# Side-chain swaps in a minibinder against a Streptomyces HEPN domain protein

The target was the SAV-6107-like HEPN domain-containing protein from Streptomyces.

Target sequence: MRAEAPVHRWPDVGRMVDWRSADALVLTADSVLNRAVEAPPARELVEERSRRLRRGLGEWCEVFAGATHPGARALVRAGRRRVSRPEGGGGEENAWLVLRQVAALVRGFHDLAVRLRGHEGAESP

Starting binder: MKKKKEKKKKLKKLKKRLKNLKKFFKDDEKDFKEDKRTASPEDRPTFKKYMKTLKKLFDEFMKFLKKEIKKVKKKK

Predicted complex (target, then binder):
């Protein structure tokens, strides 16, 4: 019997995540990351993308808030640092740089959640 | 000269952004380094990927800002 304490507490991502919305959001994150860093889009687009990606990142941080795994906790801390800093302060160029970081974290959370969902699915008959 | 004053101000602004970027990455790197060794083997590749992605973005931003600083120093 492996009666050891639960090694890590993970969210039930299959039940907690709106996968249609999450999948759509990660496509937005990918479009940000695929764009060249030296070619920022228009300010209006950066702000629009930032609003959506920061909201989604905040939701991811809430999904993983109770996770005890050190890597998940680091992702949550990194995400909360970006979510709590409105529009990146310091102007348009800084906002674009921060948006790319937010997008990378959204992609990271999405990858992690997909991996966890796959593990849960393996238990299915 | 007016143009020299604008150049100095722009340079100062760019250098400040470089410092802010370093701080963002330093905080992320600290968190990930401290936790990397405790990740289970099955999760380690995922967290390594996150760190690699953030490092790549950091390097891109560093390169971009350094280029802008060089341009301003050459009176552009």
């Amino acid at each position: 019997m492996r009666a050891e304490a639960p090694v890590h507490r993970w969210p039930d991502v299959g039940r907690m995540v709106d996968w249609r919305s999450a999948d759509a959001l990660v496509l937005t994150a990918d479009s940000v990351l695929n764009r060249a860093v030296e070619a920022p889009p228009a300010r209006e687009l950066v702000e629009e993308r930032s609003r959506r990606l920061r909201r989604g990142l905040g939701e991811w941080c809430e999904v993983f808030a109770g996770a005890t795994h050190p890597g998940a906790r680091a992702l949550v801390r990194a995400g909360r640092r970006r979510v709590s800093r409105p529009e990146g302060g310091g102007g348009e160029e800084n906002a674009w740089l921060v948006l790319r970081q937010v997008a990378a974290l959204v992609r990271g959370f999405h990858d992690l959640a997909v991996r966890l969902r796959g593990h849960e699915g393996a238990e299915s008959p | 000269m007016k143009k020299k004053k604008e150049k100095k101000k722009k340079l100062k602004k760019l250098k400040k952004r470089l410092k802010n970027l370093k701080k963002f990455f330093k905080d992320d790197e600290k968190d990930f380094k401290e936790d990397k060794r405790t990740a289970s083997p099955e999760d380690r590749p995922t967290f390594k990927k996150y760190m690699k992605t953030l490092k790549k973005l950091f390097d891109e931003f560093m390169k971009f800002l350094k280029k802008e600083i060089k341009k301003v120093k050459k009176k552009k």

Every structure and binding outcome described here was predicted by computer, and none was measured.

## The first helix and the loop

Round 1 made two first-helix swaps, R17→Q and D28→M. R17 had formed a salt bridge to target E93 and a hydrogen bond to the G90 backbone, while D28 had paired with target R81 and R82. The predicted effect was negative. The variant could not be placed reliably, perhaps because both charged anchors were gone.

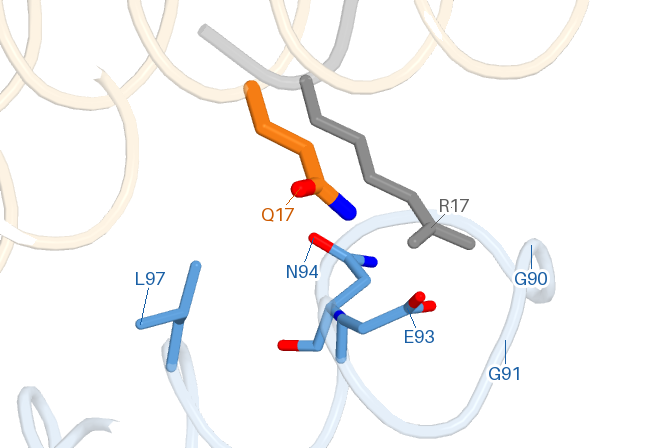
R17→Q, with the old side chain gray, the new one orange, and target residues including G90 and E93 blue. Dashes in these pictures mark polar contacts in a single prediction; the text counts only contacts that most of the models share.

Round 2 combined D28→T, at target R81 and R82, with F61→W on the second helix, where F61 had rested against target V37, L97 and R100. This was a predicted loss. No dependable binding arrangement emerged, leaving the missing charge and the larger ring both suspect.

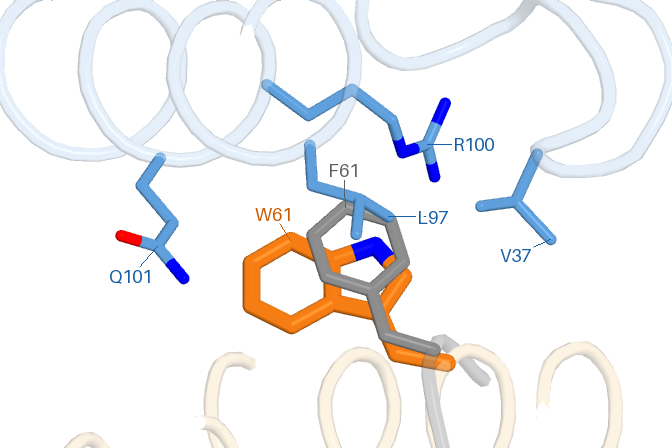
F61→W, laid onto the earlier design's pose, near target V37, L97 and R100.

Round 3 tried D35→V and E42→S. On the first helix, D35 had touched target P70 and paired with R77; in the loop, E42 had hydrogen-bonded through its backbone to target R115. A large predicted gain made this the running best. V35 lay against target P70 and G71, a surface that probably suited a compact nonpolar group, although either swap could have been responsible.

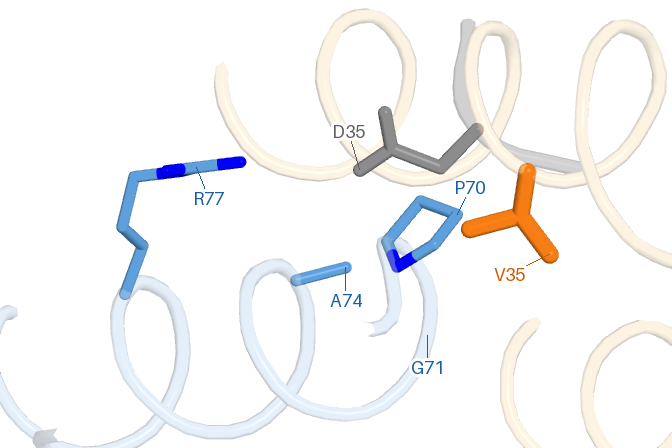
D35→V beside target P70, G71, A74 and R77.

## Around target L97 and the arginine pair

Round 4 paired D28→S with F61→W. In the running best, D28 bridged to target R81 and R82, and F61 covered target N94, L97 and V98. The variant was predicted to bind more weakly. S28 made no lasting contact, binder D27 and D31 let go of target R81, and W61 retained only L97 and V98. Removing one acid may have loosened its neighbours.

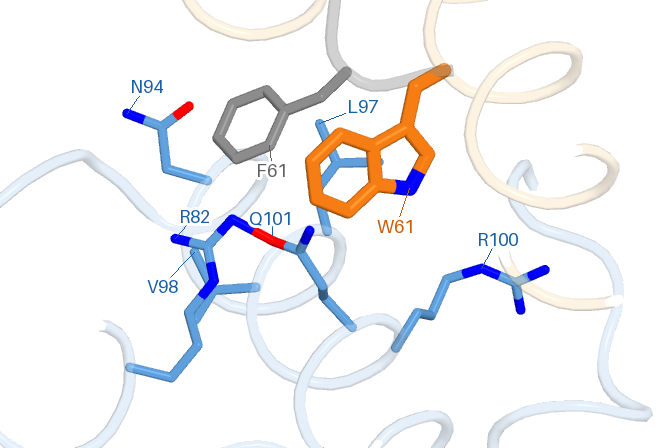
F61→W near target N94, L97 and V98.

Round 5 made F32→N, D43→G and F61→W. F32 had covered target A74 and L75, D43 on the second helix had held target H69 and R115, and F61 had sat by target L97. The predicted loss was large. N32 and G43 both disengaged, while W61 touched target L97, V98 and Q101. Giving up a nonpolar patch and a polar anchor together was the likely cost.

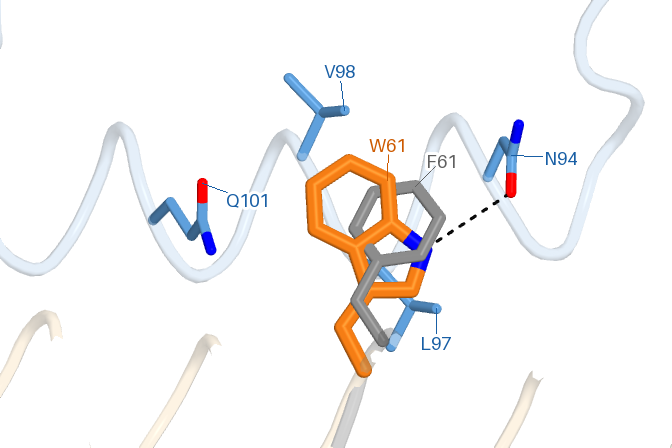
F61→W among target N94, L97, V98 and Q101.

Round 6 introduced N20→D and L21→F, at first-helix positions that had only grazed target R85 and Q101, respectively. The predicted effect was negative. D20 found no stable partner. F21 reached target N94 and V98 as binder F61 lost V98, suggesting that the rings competed for one surface.

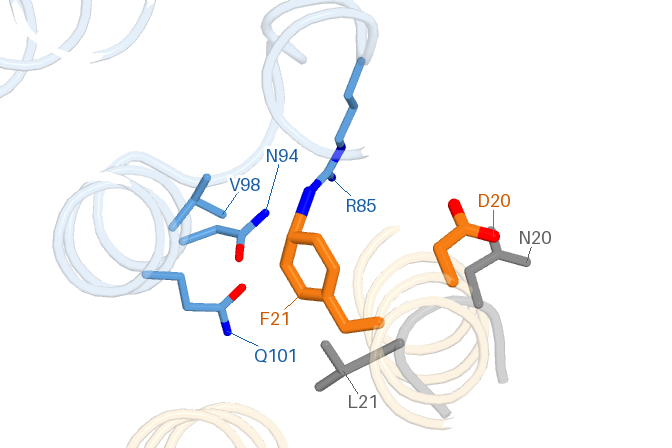
L21→F and N20→D with target R85, N94, V98 and Q101.

Round 7 tested R17→H and F64→Y. R17 had leaned on target G90 and N94, and second-helix F64 on target E93 and L97. Weaker binding was predicted. H17 kept both neighbours and hydrogen-bonded to the G90 backbone; Y64 met target E38 and hydrogen-bonded to E93 but left L97. Lost nonpolar packing, and a broken salt bridge between binder D43 and target R115, may have outweighed the new bonds.

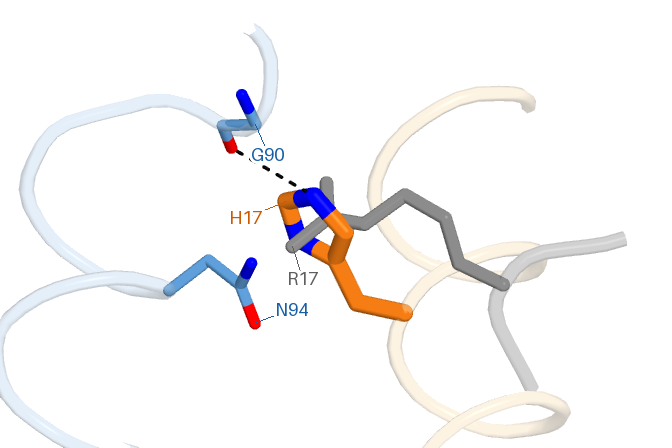
R17→H beside target G90 and N94.

## Around target H69 and R115

Round 8 combined V35→L, F47→H and F61→W. V35 had touched target P70 and G71, second-helix F47 target H69, G71 and L112, and F61 the target's L97 patch. The predicted effect was strongly negative. With no trustworthy placement of the binder, contacts could not show whether added bulk or the more polar histidine mattered.

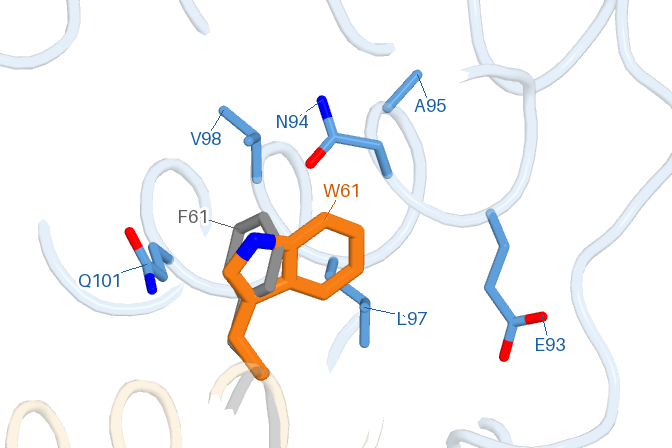
F61→W, laid onto the earlier design's pose, near target N94, L97 and V98.

Round 9 made K10→R and T46→F. K10 had lacked a regular partner, while T46 on the second helix had hydrogen-bonded to target R115. The design was predicted to bind more tightly and became the running best. R10 stayed unengaged, but F46 spread across target D111, L112 and R115, and binder Y50 gained a hydrogen bond to D111. The ring's broader coverage was a plausible cause, though it was not tested alone.

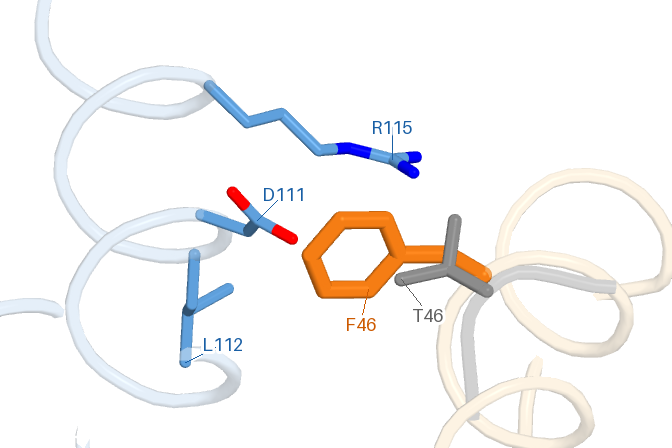
T46→F with target D111, L112 and R115.

Round 10 replaced two second-helix acids through D43→Y and E60→R. D43 had bonded to target H69 and R115; E60 had touched target V37 and paired with R100. A large predicted loss followed. The binder shifted, with Y43 against target D111 and R60 merely brushing target V37 and L97. Breaking both salt bridges and putting a positive charge near R100 probably unsettled the helix.

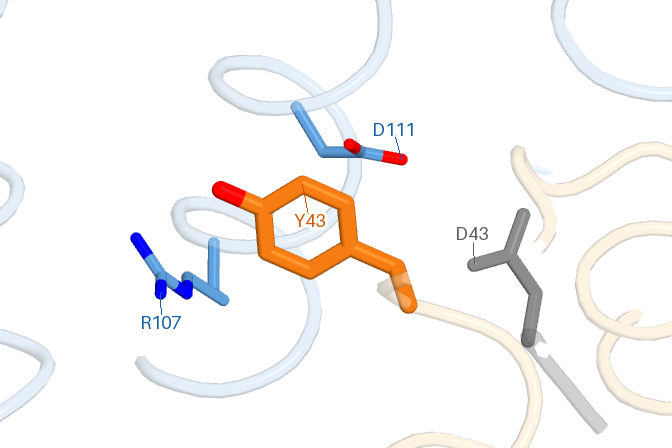
D43→Y, with the old binder laid onto the new pose, near target R107 and D111.

## Along both binder helices

Round 11 tried R17→G and D28→Y. R17 had engaged target G90, E93 and N94, and D28 target R81 and R82. The predicted effect was negative. G17 hardly reached N94, and Y28 settled on target A78, apparently a poor exchange for the charge pairs.

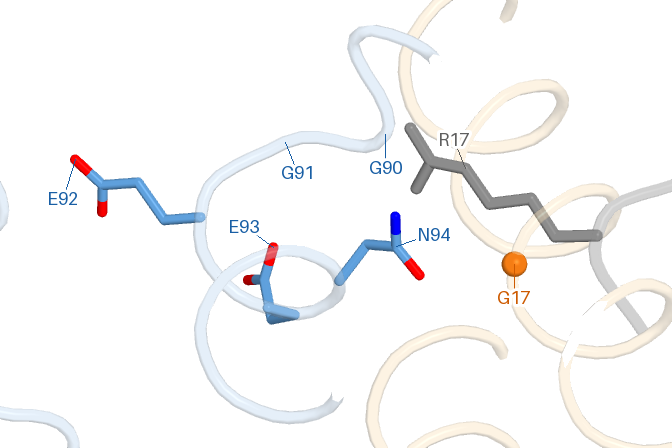
R17→G beside the target stretch from G90 to N94.

Round 12 brought K13→T, L57→V and F61→S. K13 had skimmed target G90, second-helix L57 had met target R100 and Q101, and F61 target N94, L97 and V98. This was a predicted gain, and all three swaps were carried forward. T13 and V57 kept the same neighbours, while S61 retained only L97. Binder Y50 traded target D111 for L75, A104 and L105, so the smaller side chains may have let the helix seat differently.

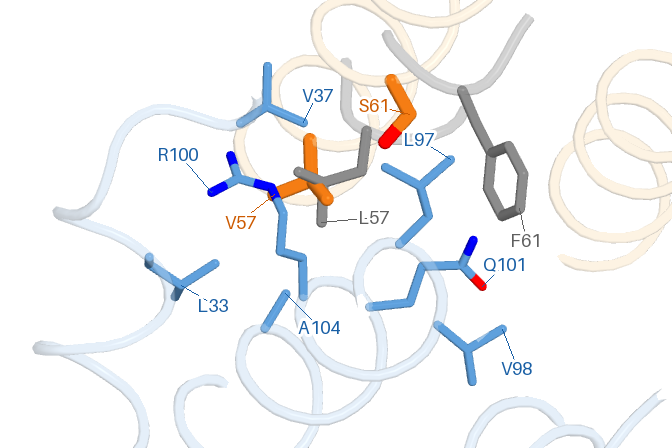
L57→V and F61→S near target L97, V98, R100 and Q101.

Round 13 tested T13→N, D31→I and S61→L. T13 had been close to target G90 and S61 against target L97; first-helix D31 had touched target A74 and bridged to R77 and R81. The variant was predicted to bind much more weakly. No reliable complex was found. Depriving two arginines of an acidic partner was one likely reason, though renewed bulk at binder position 61 could have contributed.

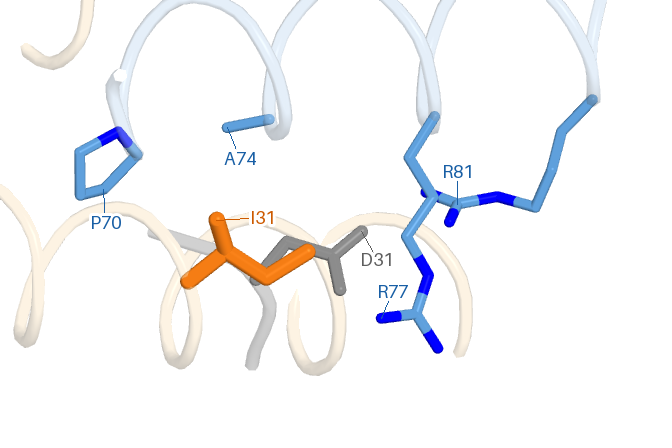
D31→I among target P70, A74, R77 and R81.

## The second helix against target G71 and R100

Round 14 made F47→M and V57→A. F47 had contacted target H69, G71 and L112, and V57 target R100 and Q101. The result was a predicted loss. M47 held only G71, and A57 scarcely reached the target, suggesting that both covered too little surface.

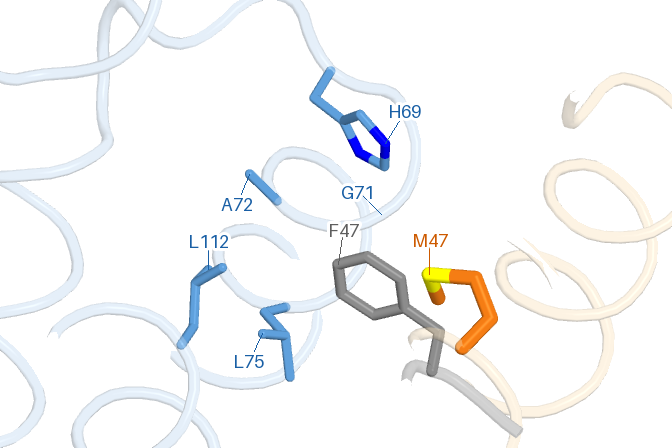
F47→M near target H69, G71 and L112.

Round 15 combined V35→L, at target P70 and G71, with F47→L, at target H69, G71 and L112. Much weaker binding was predicted. L35 preserved the valine's contacts, whereas L47 left L112 and only grazed H69 and G71. That pointed toward the missing ring, without clearing L35.

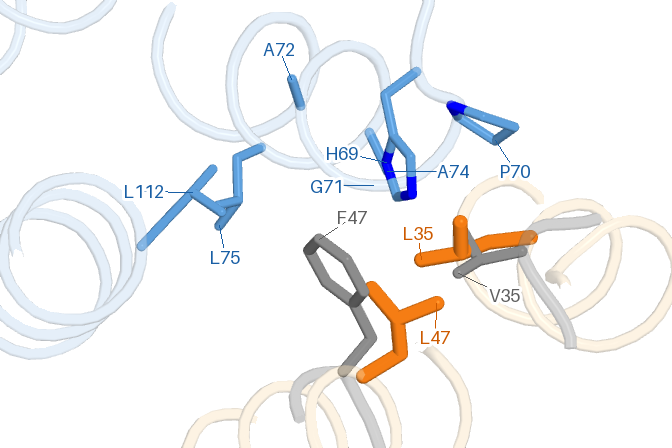
F47→L and V35→L with target H69, P70, G71 and L112.

Round 16 paired V57→A with L65→I. V57 had rested on target R100 and Q101, and L65 on target L97. The predicted effect was negative. I65 still met L97, but A57 made only glancing contacts and binder Y50 lost target A104. As in round 14, alanine was probably too short.

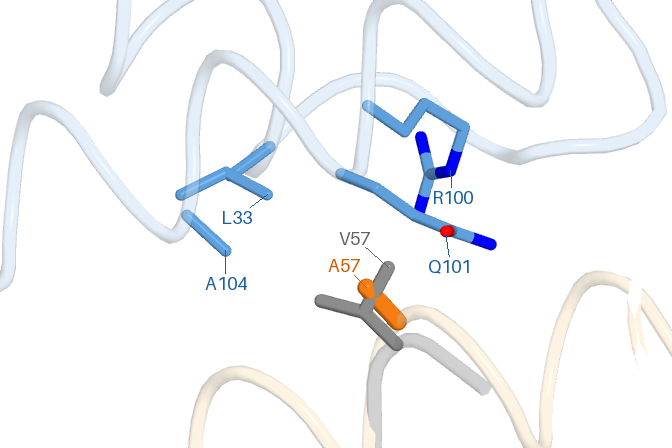
V57→A beside target L33, R100, Q101 and A104.

## From target H69 to N94

Round 17 introduced D28→Q and F32→A. D28 had paired with target R81 and R82, and F32 had covered target A74 and L75. This design was predicted to bind more weakly. Q28 only brushed target A78 and L105, and A32 had no consistent contact. Like the other neutral replacements for D28, glutamine could not form salt bridges, and the missing ring may have added to the cost.

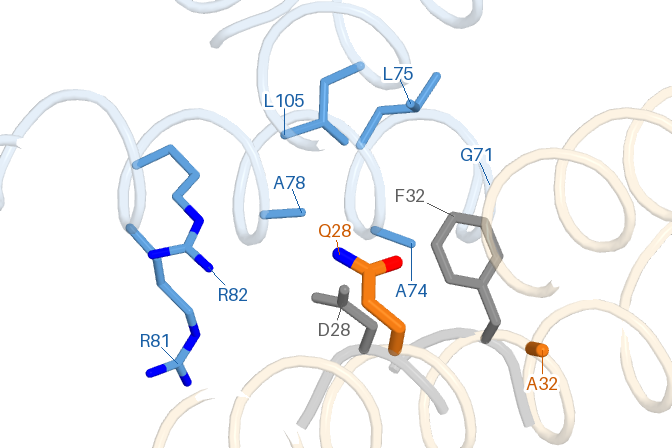
D28→Q and F32→A with target A74, L75, R81 and R82.

Round 18 tried R17→M and L54→V. R17 by then lay against target N94, while second-helix L54 just reached target A104. The predicted effect was positive, giving a new running best. M17 touched target E93 and N94, and V54 stood clear. Since R17 no longer had a salt bridge to lose, methionine may have added packing at little cost, but the swaps were not separated.

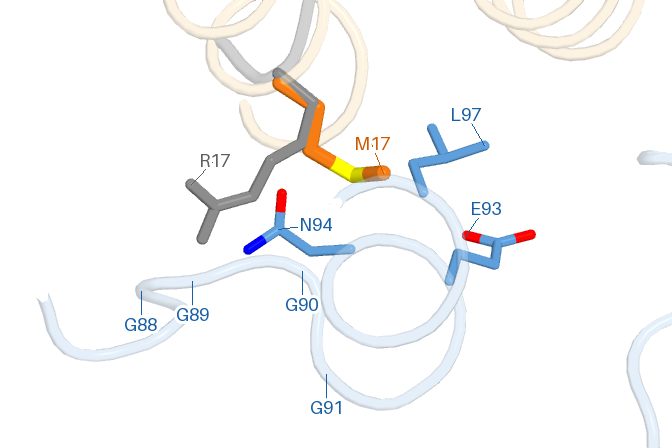
R17→M near target G90, E93, N94 and L97.

Round 19 made L21→H and D43→Q. L21 had grazed target Q101, and D43 had bonded to target H69 and R115. Predicted binding was essentially unchanged, so the running best stayed. H21 hydrogen-bonded to target N94 and Q101 and touched L97; Q43 kept H69 but lacked the R115 salt bridge. The two changes may have offset each other.

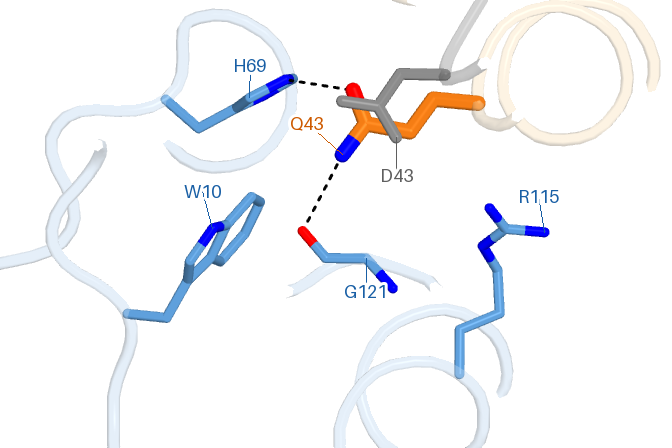
D43→Q beside target H69 and R115.

## The whole interface

The best design overall came from round 18 and was predicted to bind much more tightly than the start. It carried K10→R, K13→T, R17→M, D35→V, E42→S, T46→F, L54→V, L57→V and F61→S.

Final binder: MKKKKEKKKRLKTLKKMLKNLKKFFKDDEKDFKEVKRTASPSDRPFFKKYMKTVKKVFDESMKFLKKEIKKVKKKK

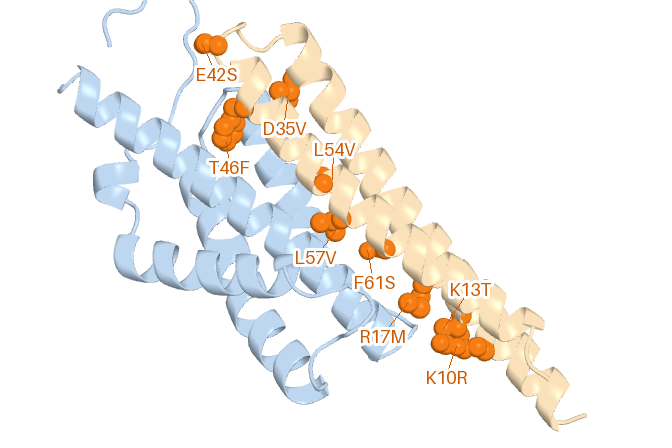
The final complex, with the target pale blue, the binder pale orange and side chains that differ from the start as orange spheres.

The predictions favored acids facing the target's arginines: binder D28 and D31 at target R77, R81 and R82, binder D43 at target R115 and nearby H69, and binder E60 at target R100. Among these anchors they favored a compact nonpolar V35 on target P70 and G71, and aromatic rings at binder positions 32, 46, 47 and 50, covering the target from H69 to L75 and from G108 to R115. Toward target E93, L97 and Q101, they favored a flexible M17, a medium-sized V57 and a small S61 on the binder.

Because every round changed several residues, each preference remained an inference. The predictions disfavored designs that neutralized binder D28 or D31, reversed the charge at 60, removed the rings at 32 or 47, enlarged V35 to leucine, shortened V57 to alanine or put tryptophan at 61. At binder position 43, the only replacement seen without a predicted loss was glutamine, which kept the hydrogen bond to target H69.